The target was a Cu-Zn superoxide dismutase from Sphingomonadaceae, a member of the enzyme family that converts superoxide to oxygen and hydrogen peroxide.

Target sequence: MFKISFAATSLLFVGCAFGAPALAHEHHHGGKAIADIVDGQGQTKGQAILTQHKDGIHVDVKAVGLPAGVHAVHIHTTGTCTGPDFTSAGGHWNPGKKQHGHDNPAGAHKGDMPNMTVGADGTGMLTTTVKGATLKGGSEPLFDADGAAIVVHAAADDYKTDPTGNAGGRLGCGIVKAE

The site was mostly a surface of β-strands, and the binder was a 126-residue nanobody.

Starting design: QVQLVESGGGLVQAGGSLRLSCAVSGRTLSDFVLGWFRQAPGKEREFVATIFRSNGMTLYADSVKGRFTISRDTAKNMVFLQMNSLKIEDTALYYCAVLRYGSGSTVQSERAYDYWGQGTQVTVSS

Co-folded model of the target and the binder:
């Protein structure tokens, strides 16, 4: 009785060059901006980096030398950081004319952001997205004639109390500058 | 979906060095921030270090500043923790973890991290 074993494996490599989808930087011409955060005496307290993405502005905040605890962080409507109180930065960035707070049915401000926790060593780092926001262009760009600032507050944002979330005083301020 | 595997732990004398590795599998690494945490026996897990991919920002726990360096190899989906000048107090189980980039989280908060490795033991002897 015959055993017939045929093992002919001919692999033709037809190379389809899948051009890797070149994520060309040109399709992500979103801007980048930096805010160097200082306290009322001009001492460095951190940095924020704002990066344009398809889903909004990604905001990464690093803080140093702050009191331990929970601190509100917001985008403010005026690109001026005059110490010691930083009232020159104005209110929260609010092109939609809404009330404060993501937990407020009439909220939120576009500039309203999650709190940052600062550890016992005085450092904190927050990563968040301002959804639907643009640095330039679009209907409600961050870079308008008045610019913008990043402000770190003394207290936590309660996410609902208009106009500030009970965030307290302004410990740090950084002018948002295009890169 | 996302898996994290730590390696490179071991026994080392005080003053010595180790390099920990974290291999990340999955296709969403670009959407994550990577952090290192550690847990000593009988203690809560604590933050060690993190690195942001796009802007180069790093954060180190004060207890490791100047001694530890976080880095990554994006081509290999790997993150590294170079640990120099090791102290007995650095004895712990070391974890890598990921949180979603832009998630509205503070990177030191372990509760923000969705995926964790199993850990690699570092033991520093006198």
């Amino acid at each position: 009785m015959f055993k017939i074993s045929f093992a002919a494996t001919s692999l033709l490599f037809v190379g389809c060059a899948f051009g890797a989808p070149a994520l060309a930087h040109e399709h992500h011409h979103g801007g980048k901006a930096i805010a160097d955060i200082v306290d009322g005496q001009g001492q460095t307290k951190g940095q924020a980096i704002l990066t344009q993405h398809k889903d909004g502005i990604h905001v990464d905040v690093k803080a140093v030398g702050l009191p331990a605890g929970v601190h509100a962080v917001h985008i403010h409507t005026t690109g001026t950081c005059t110490g010691p109180d930083f009232t020159s930065a104005g209110g929260h960035w609010n092109p939609g004319k809404k009330q404060h707070g993501h937990d407020n049915p009439a909220g939120a401000h576009k500039g309203d952001m999650p709190n940052m926790t600062v550890g016992a060593d005085g450092t904190g780092m927050l990563t968040t997205t301002v959804k639907g926001a643009t640095l330039k262009g679009g209907s409600e760009p961050l870079f308008d004639a008045d610019g913008a600032a990043i402000v770190v507050h003394a207290a936590a944002d309660d996410y609902k109390t208009d106009p500030t979330g009970n965030a307290g005083g302004r410990l740090g301020c950084g002018i948002v500058k295009a890169e | 979906q996302v898996q994290l595997v730590e390696s490179g732990g071991g026994l080392v004398q005080a003053g010595g060095s180790l390099r920990l590795s974290c291999a990340v599998s999955g296709r969403t690494l670009s959407d994550f921030v990577l952090g290192w945490f550690r847990q000593a026996p009988g203690k809560e897990r604590e933050f060690v270090a993190t690195i942001f991919r796009s802007n180069g920002m790093t954060l180190y726990a004060d207890s490791v500043k100047g001694r530890f360096t976080i880095s990554r190899d994006t081509a290999k989906n790997m993150v590294f923790l170079q640990m120099n000048s090791l102290k007995i107090e650095d004895t712990a189980l070391y974890y890598c973890a990921v949180l979603r980039y832009g998630s509205g989280s503070t990177v030191q908060s372990e509760r923000a991290y969705d995926y964790w490795g199993q850990g690699t033991q570092v033991t520093v002897s006198s």

Residues are numbered sequentially along each chain, not by an antibody scheme. All structures and binding effects described here were inferred by computation, and none was observed experimentally.

In the starting design, the binder's CDR2 lay over target I49, D60, K62 and M125. CDR3 ran alongside the target strand from M125 to T129, pairing backbone to backbone, and also reached target H58, D60, T117 and T123.

## Mutant 1: S105G and Q108N

Were the binder to take on S105G and Q108N, the predicted result would be a large loss of binding. In CDR3, S105 had paired with the backbone of target T127, while the Q108 side chain had hydrogen-bonded to the backbone of target T123 and M125. The mutant could not be placed reliably on the target, so there were no new contacts to explain the loss, and neither mutation could be singled out. The starting design remained the running best.

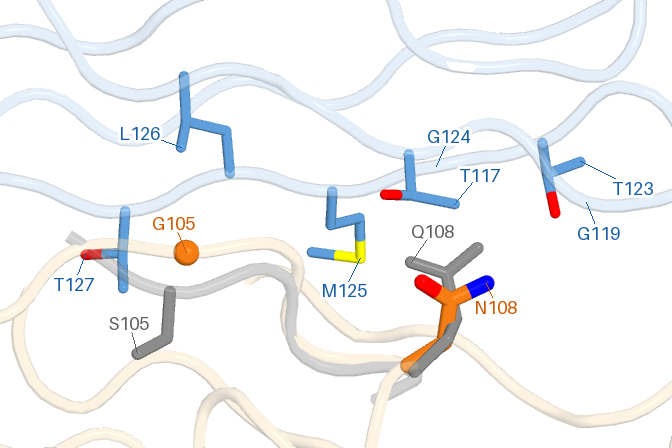
S105G and Q108N near target T117, T123, M125 and T127, with old side chains in gray, new ones in orange and target residues in blue. Only one of the repeated predictions is pictured each time, with dashes for its possible hydrogen bonds; the text counts only contacts that most of the models share.

## Mutant 2: F52V and Q108N

The model suggested that F52V with Q108N enhanced recognition of the target. In CDR2, F52 had rested against target D60, M125 and T127, whereas the smaller valine met only D60. N108 lost the glutamine's hydrogen bonds and just grazed target T117 and T123.

Other binder residues gained contacts: V33 and V107 with target T127, and L59 with target G124. Removing the aromatic ring may have let them settle closer, although the credit belonged to the pair. Both mutations were carried forward.

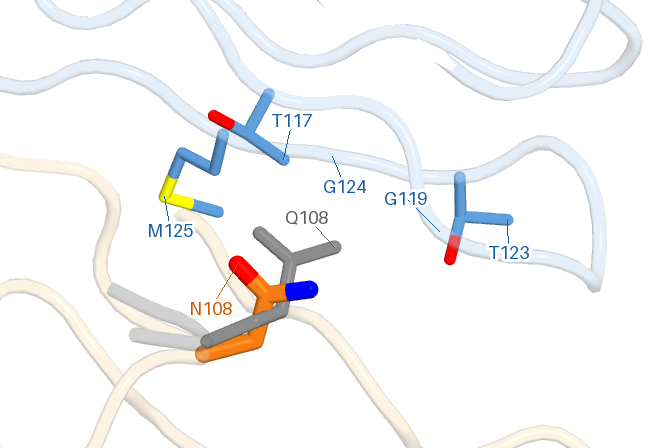
Q108N beside target T117, T123, G124 and M125.

## Mutant 3: T106S and V107T

With T106S and V107T, the binder was predicted to hold the target more avidly. At CDR3 position 106, serine kept the hydroxyl and its hydrogen bond to the backbone of target T117, but lost the threonine's packing on that residue. T107, nearly the same shape as valine, preserved the backbone pairing with target M125 and the packing against M125 and T127.

A more polar side chain might have suited this threonine-rich surface, but the contacts did not account for the gain. This mutant became the running best.

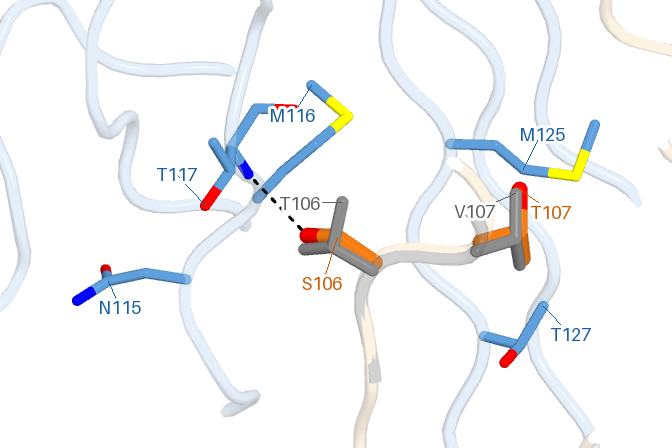
T106S and V107T near target M116, T117, M125 and T127.

## Mutant 4: Y101L and S106K

As far as predicted binding went, Y101L with S106K was highly detrimental. In CDR3, Y101 had lain against target H58, D60 and T127 and hydrogen-bonded to D60, while S106 had bonded to the backbone of target T117. Leucine cannot make the tyrosine's bond, and lysine put a long, charged chain where a short one had fitted. Either might have been responsible, since no dependable pose emerged. Neither was kept.

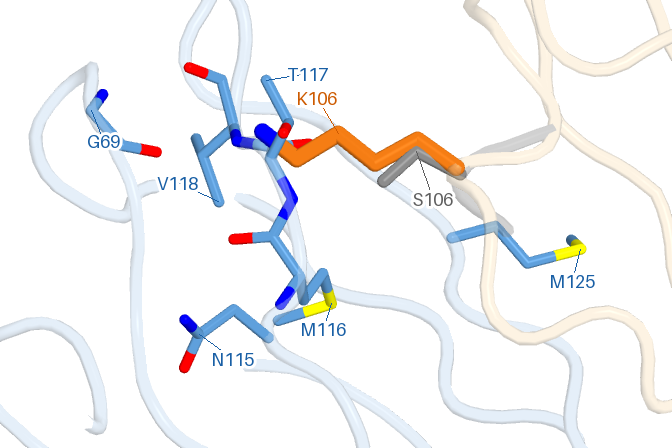
S106K, laid onto the earlier design's pose, near target N115, M116, T117 and M125.

## Mutant 5: L59N

With L59N applied, modelled binding was sharply reduced. L59, in CDR2, had nestled against target K62, T123, G124 and M125, and the mutant had no convincing bound arrangement. Asparagine is close to leucine in size but polar, so it was probably a poor partner for the methionine and the lysine's hydrocarbon stem. The running best kept its leucine.

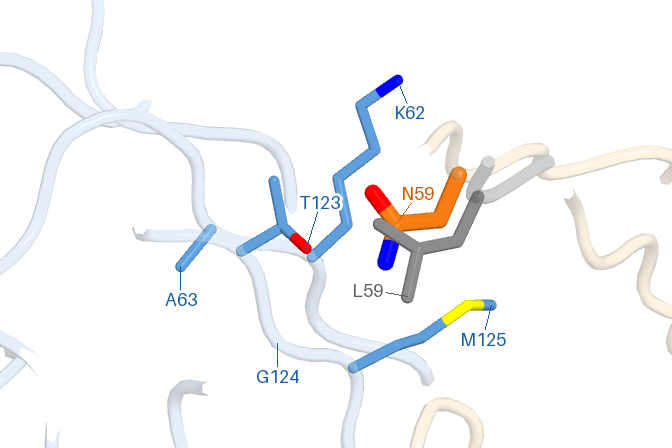
L59N beside target K62, T123, G124 and M125.

## Mutant 6: L59V

Had the binder taken on L59V, a large loss of binding would have been expected. Valine still touched target K62 and M125 but fell short of T123 and G124. A new backbone bond between binder G104 and target T127 did not compensate. Being hydrophobic was apparently not enough, and the position also needed leucine's reach. The mutation was dropped.

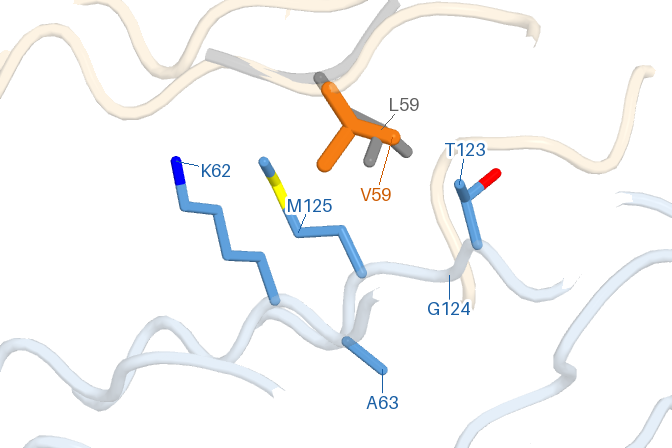
L59V facing target K62, T123, G124 and M125.

## Mutant 7: L59F

According to the model, L59F severely hindered recognition of the target. Phenylalanine reached target T123, G124 and M125 as leucine had, losing only K62. That modest difference did not fully explain the outcome, though a flat, rigid ring may have fitted the patch less well than a branched chain. The running best was unchanged.

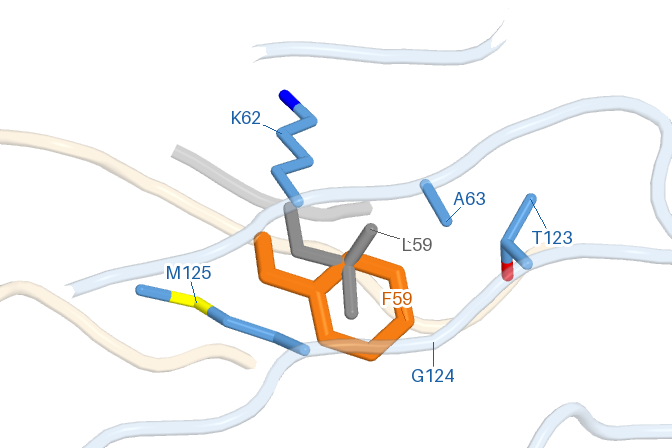
L59F next to target K62, T123, G124 and M125.

## Mutant 8: T58Y and L59K

With T58Y and L59K, the binder was expected to engage the target far less avidly. T58, in CDR2, had hydrogen-bonded through its backbone to target K62, and L59 had packed beside it. The model could not settle on a pose for the mutant. Lysine would have brought a positive charge onto the leucine's patch, close to target K62, but the bulky tyrosine might also have contributed. Both were discarded.

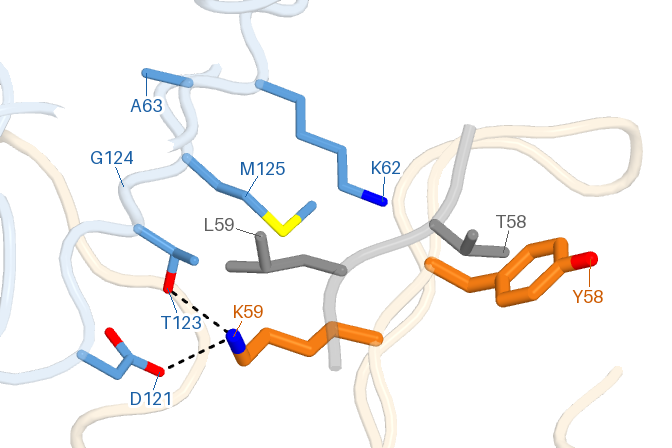
T58Y and L59K near target K62, D121, T123 and M125.

## Mutant 9: N108F

For computed binding, N108F was very harmful. In CDR3, the asparagine had only brushed target T117, G119 and T123 through M125. Phenylalanine pressed against T117, G119 and G124, but binder T107 lost its contact with target T127. The ring may have gained its packing by shifting the neighbouring stretch of CDR3. N108 was retained.

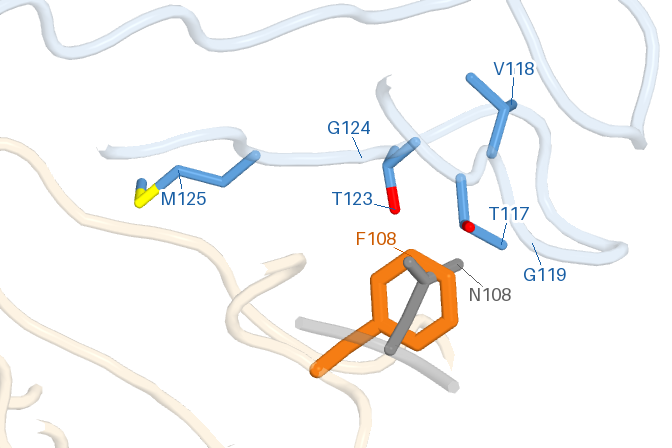
N108F among target T117, G119, T123 and G124.

## Mutant 10: Y101F and S103G

Once Y101F and S103G were applied, predicted binding fell steeply. Without the tyrosine hydroxyl, F101 lost the hydrogen bond to target D60, along with the packing on D60 and T127, and touched only H58. In the same loop, S103 had made no lasting contact, and G103 merely skimmed target T128.

Binder N108 gained a bond to the backbone of target T117, but this was not enough. The missing hydroxyl was a plausible cause, although glycine could also have loosened the loop. Neither mutation went forward.

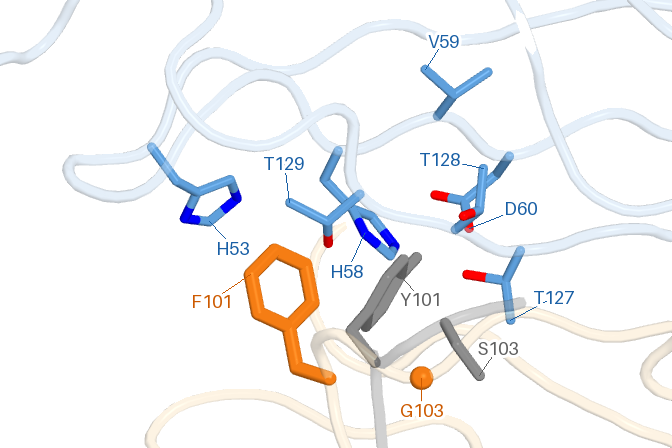
Y101F and S103G near target H58, D60, T127 and T128.

## Mutant 11: S105A and T107L

Were the binder to adopt S105A and T107L, the modelled result would be much weaker binding. A105 and L107 kept the backbone pairing with target T127 and M125, respectively, and leucine packed on both residues as threonine had. Elsewhere in the binder, G104 gained a backbone bond to target T127, while V33 in CDR1 lost contact with it. The larger leucine may have disturbed the fit, but its effect could not be separated from the alanine's. The running best stood.

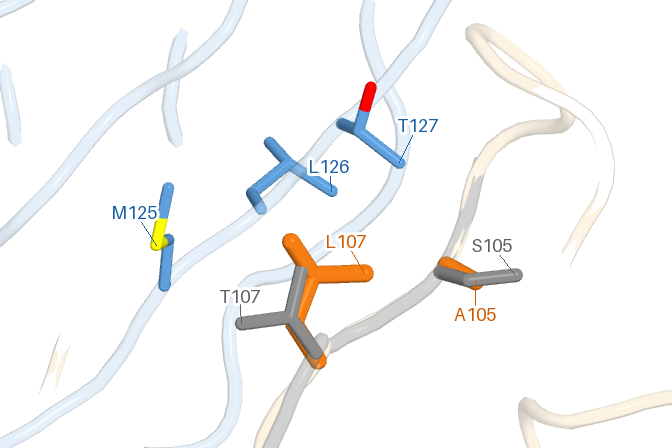
S105A and T107L along target M125, L126 and T127.

## Mutant 12: T58V and L59G

The model indicated that T58V with L59G greatly impaired recognition of the target. V58 kept the bond to target K62, as a backbone interaction would allow. G59, with no side chain, gave up the leucine's packing and scarcely reached target M125. The emptied patch seemed the likelier cause, though the mutations were made together. Both were set aside.

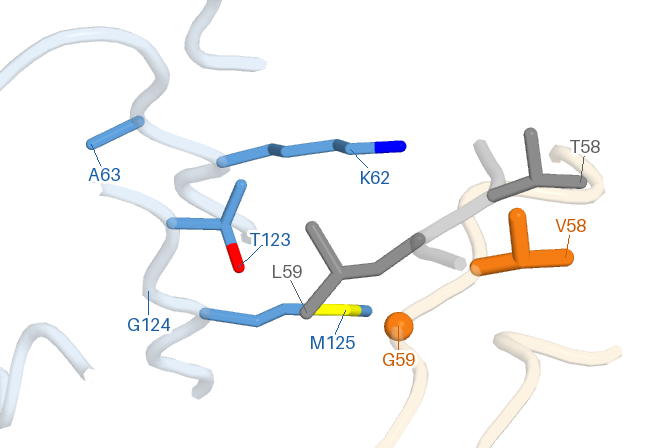
T58V and L59G beside target K62, T123, G124 and M125.

## Mutant 13: T107I

With T107I, the binder was computed to hold the target far less avidly. Isoleucine kept the backbone bond and packing with target M125 but lost T127. Binder G104 replaced S105 as the backbone partner of target T127, and binder Y101 gained bonds to the backbone of target V59 and T128.

The extra bulk seemed to have rearranged CDR3, and the new hydrogen bonds did not offset the cost. Together with the leucine mutant, this suggested little room beyond the size of valine or threonine. T107 stayed.

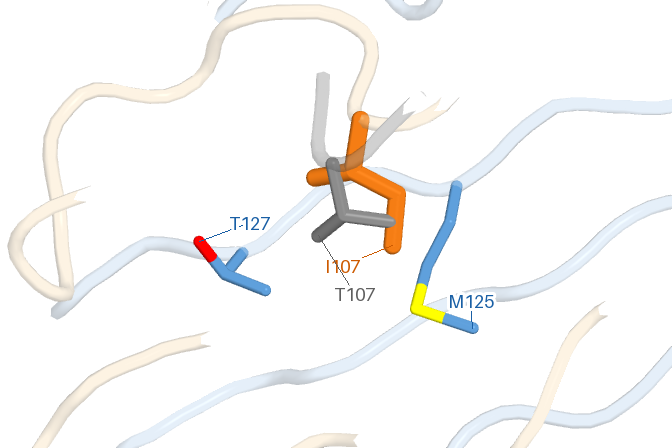
T107I against target M125 and T127.

## Mutant 14: S105G

In terms of predicted binding, S105G was highly beneficial. Glycine preserved the backbone pairing with target T127, and the gains appeared further along CDR3. Binder S106 now packed against target M116 and bonded to the backbone of M125, while binder N108 bonded to the backbone of target T117. Glycine's small size and conformational freedom may have let the loop lie closer to the strand.

The same mutation had fared badly in the first mutant, which also carried N108 but still had F52, T106 and V107. Its value therefore appeared to depend on the surrounding residues. This mutant became the running best.

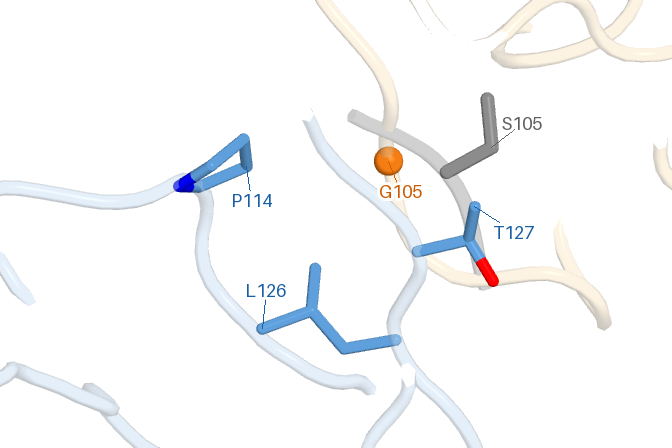
S105G near target P114, L126 and T127.

## Mutant 15: L59G

With L59G applied, binding was predicted to be greatly reduced. In the new running best, L59 had covered target T123, G124 and M125, whereas glycine left only a faint contact with M125. Removing this side chain was thus costly on its own, even with the revised CDR3. The leucine was kept.

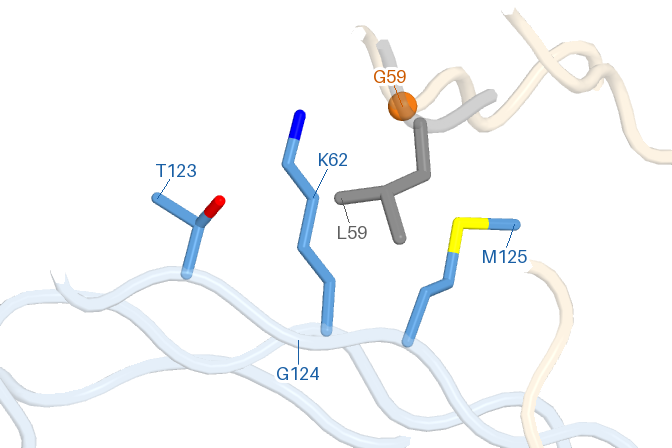
L59G opposite target K62, T123, G124 and M125.

## What the target wanted

The best design overall was mutant 14, which carried F52V, S105G, T106S, V107T and Q108N. It had a confidently modelled interface and was predicted to bind far better than the starting design.

Final design: QVQLVESGGGLVQAGGSLRLSCAVSGRTLSDFVLGWFRQAPGKEREFVATIVRSNGMTLYADSVKGRFTISRDTAKNMVFLQMNSLKIEDTALYYCAVLRYGSGGSTNSERAYDYWGQGTQVTVSS

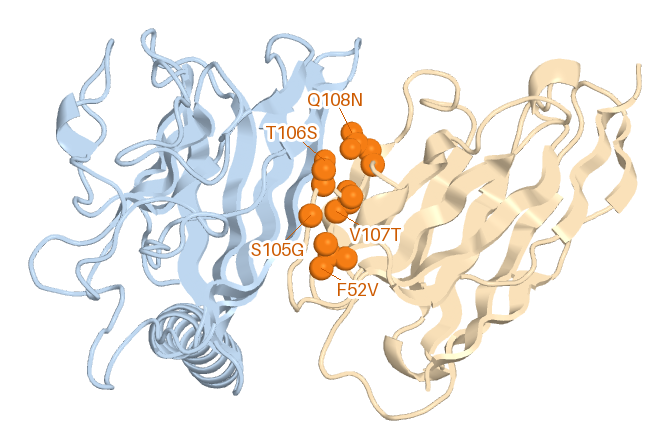
The whole final complex, with the target in pale blue, the binder in pale orange and the side chains that differ from the start as orange spheres.

The predictions favored a compact CDR3 lying along the target strand at M125 and T127. Binder G105 and T107 supplied the backbone pairing, while the small, polar S106 and N108 bonded to the backbone of target T117. Glycine at 105 helped once V52, S106 and T107 were present. Binder Y101 offered a ring to target H58 and a hydroxyl to D60, and was replaced only in double mutants, both unfavorable.

In CDR2, the clearest preference was for leucine at 59, against target T123, G124 and M125. Shorter, polar and aromatic replacements all fared much worse. Valine at 52 was favored as part of a pair. Binder N55 and M57 covered target I49 and D60, and framework K65 formed a salt bridge with target D121, but these positions were never varied.

The predictions argued against changing L59, enlarging position 107 or placing a phenylalanine at 108, and more tentatively against losing the Y101 hydroxyl. Extra packing or hydrogen bonds did not improve predicted binding when they came with a disturbed fit along the target strand.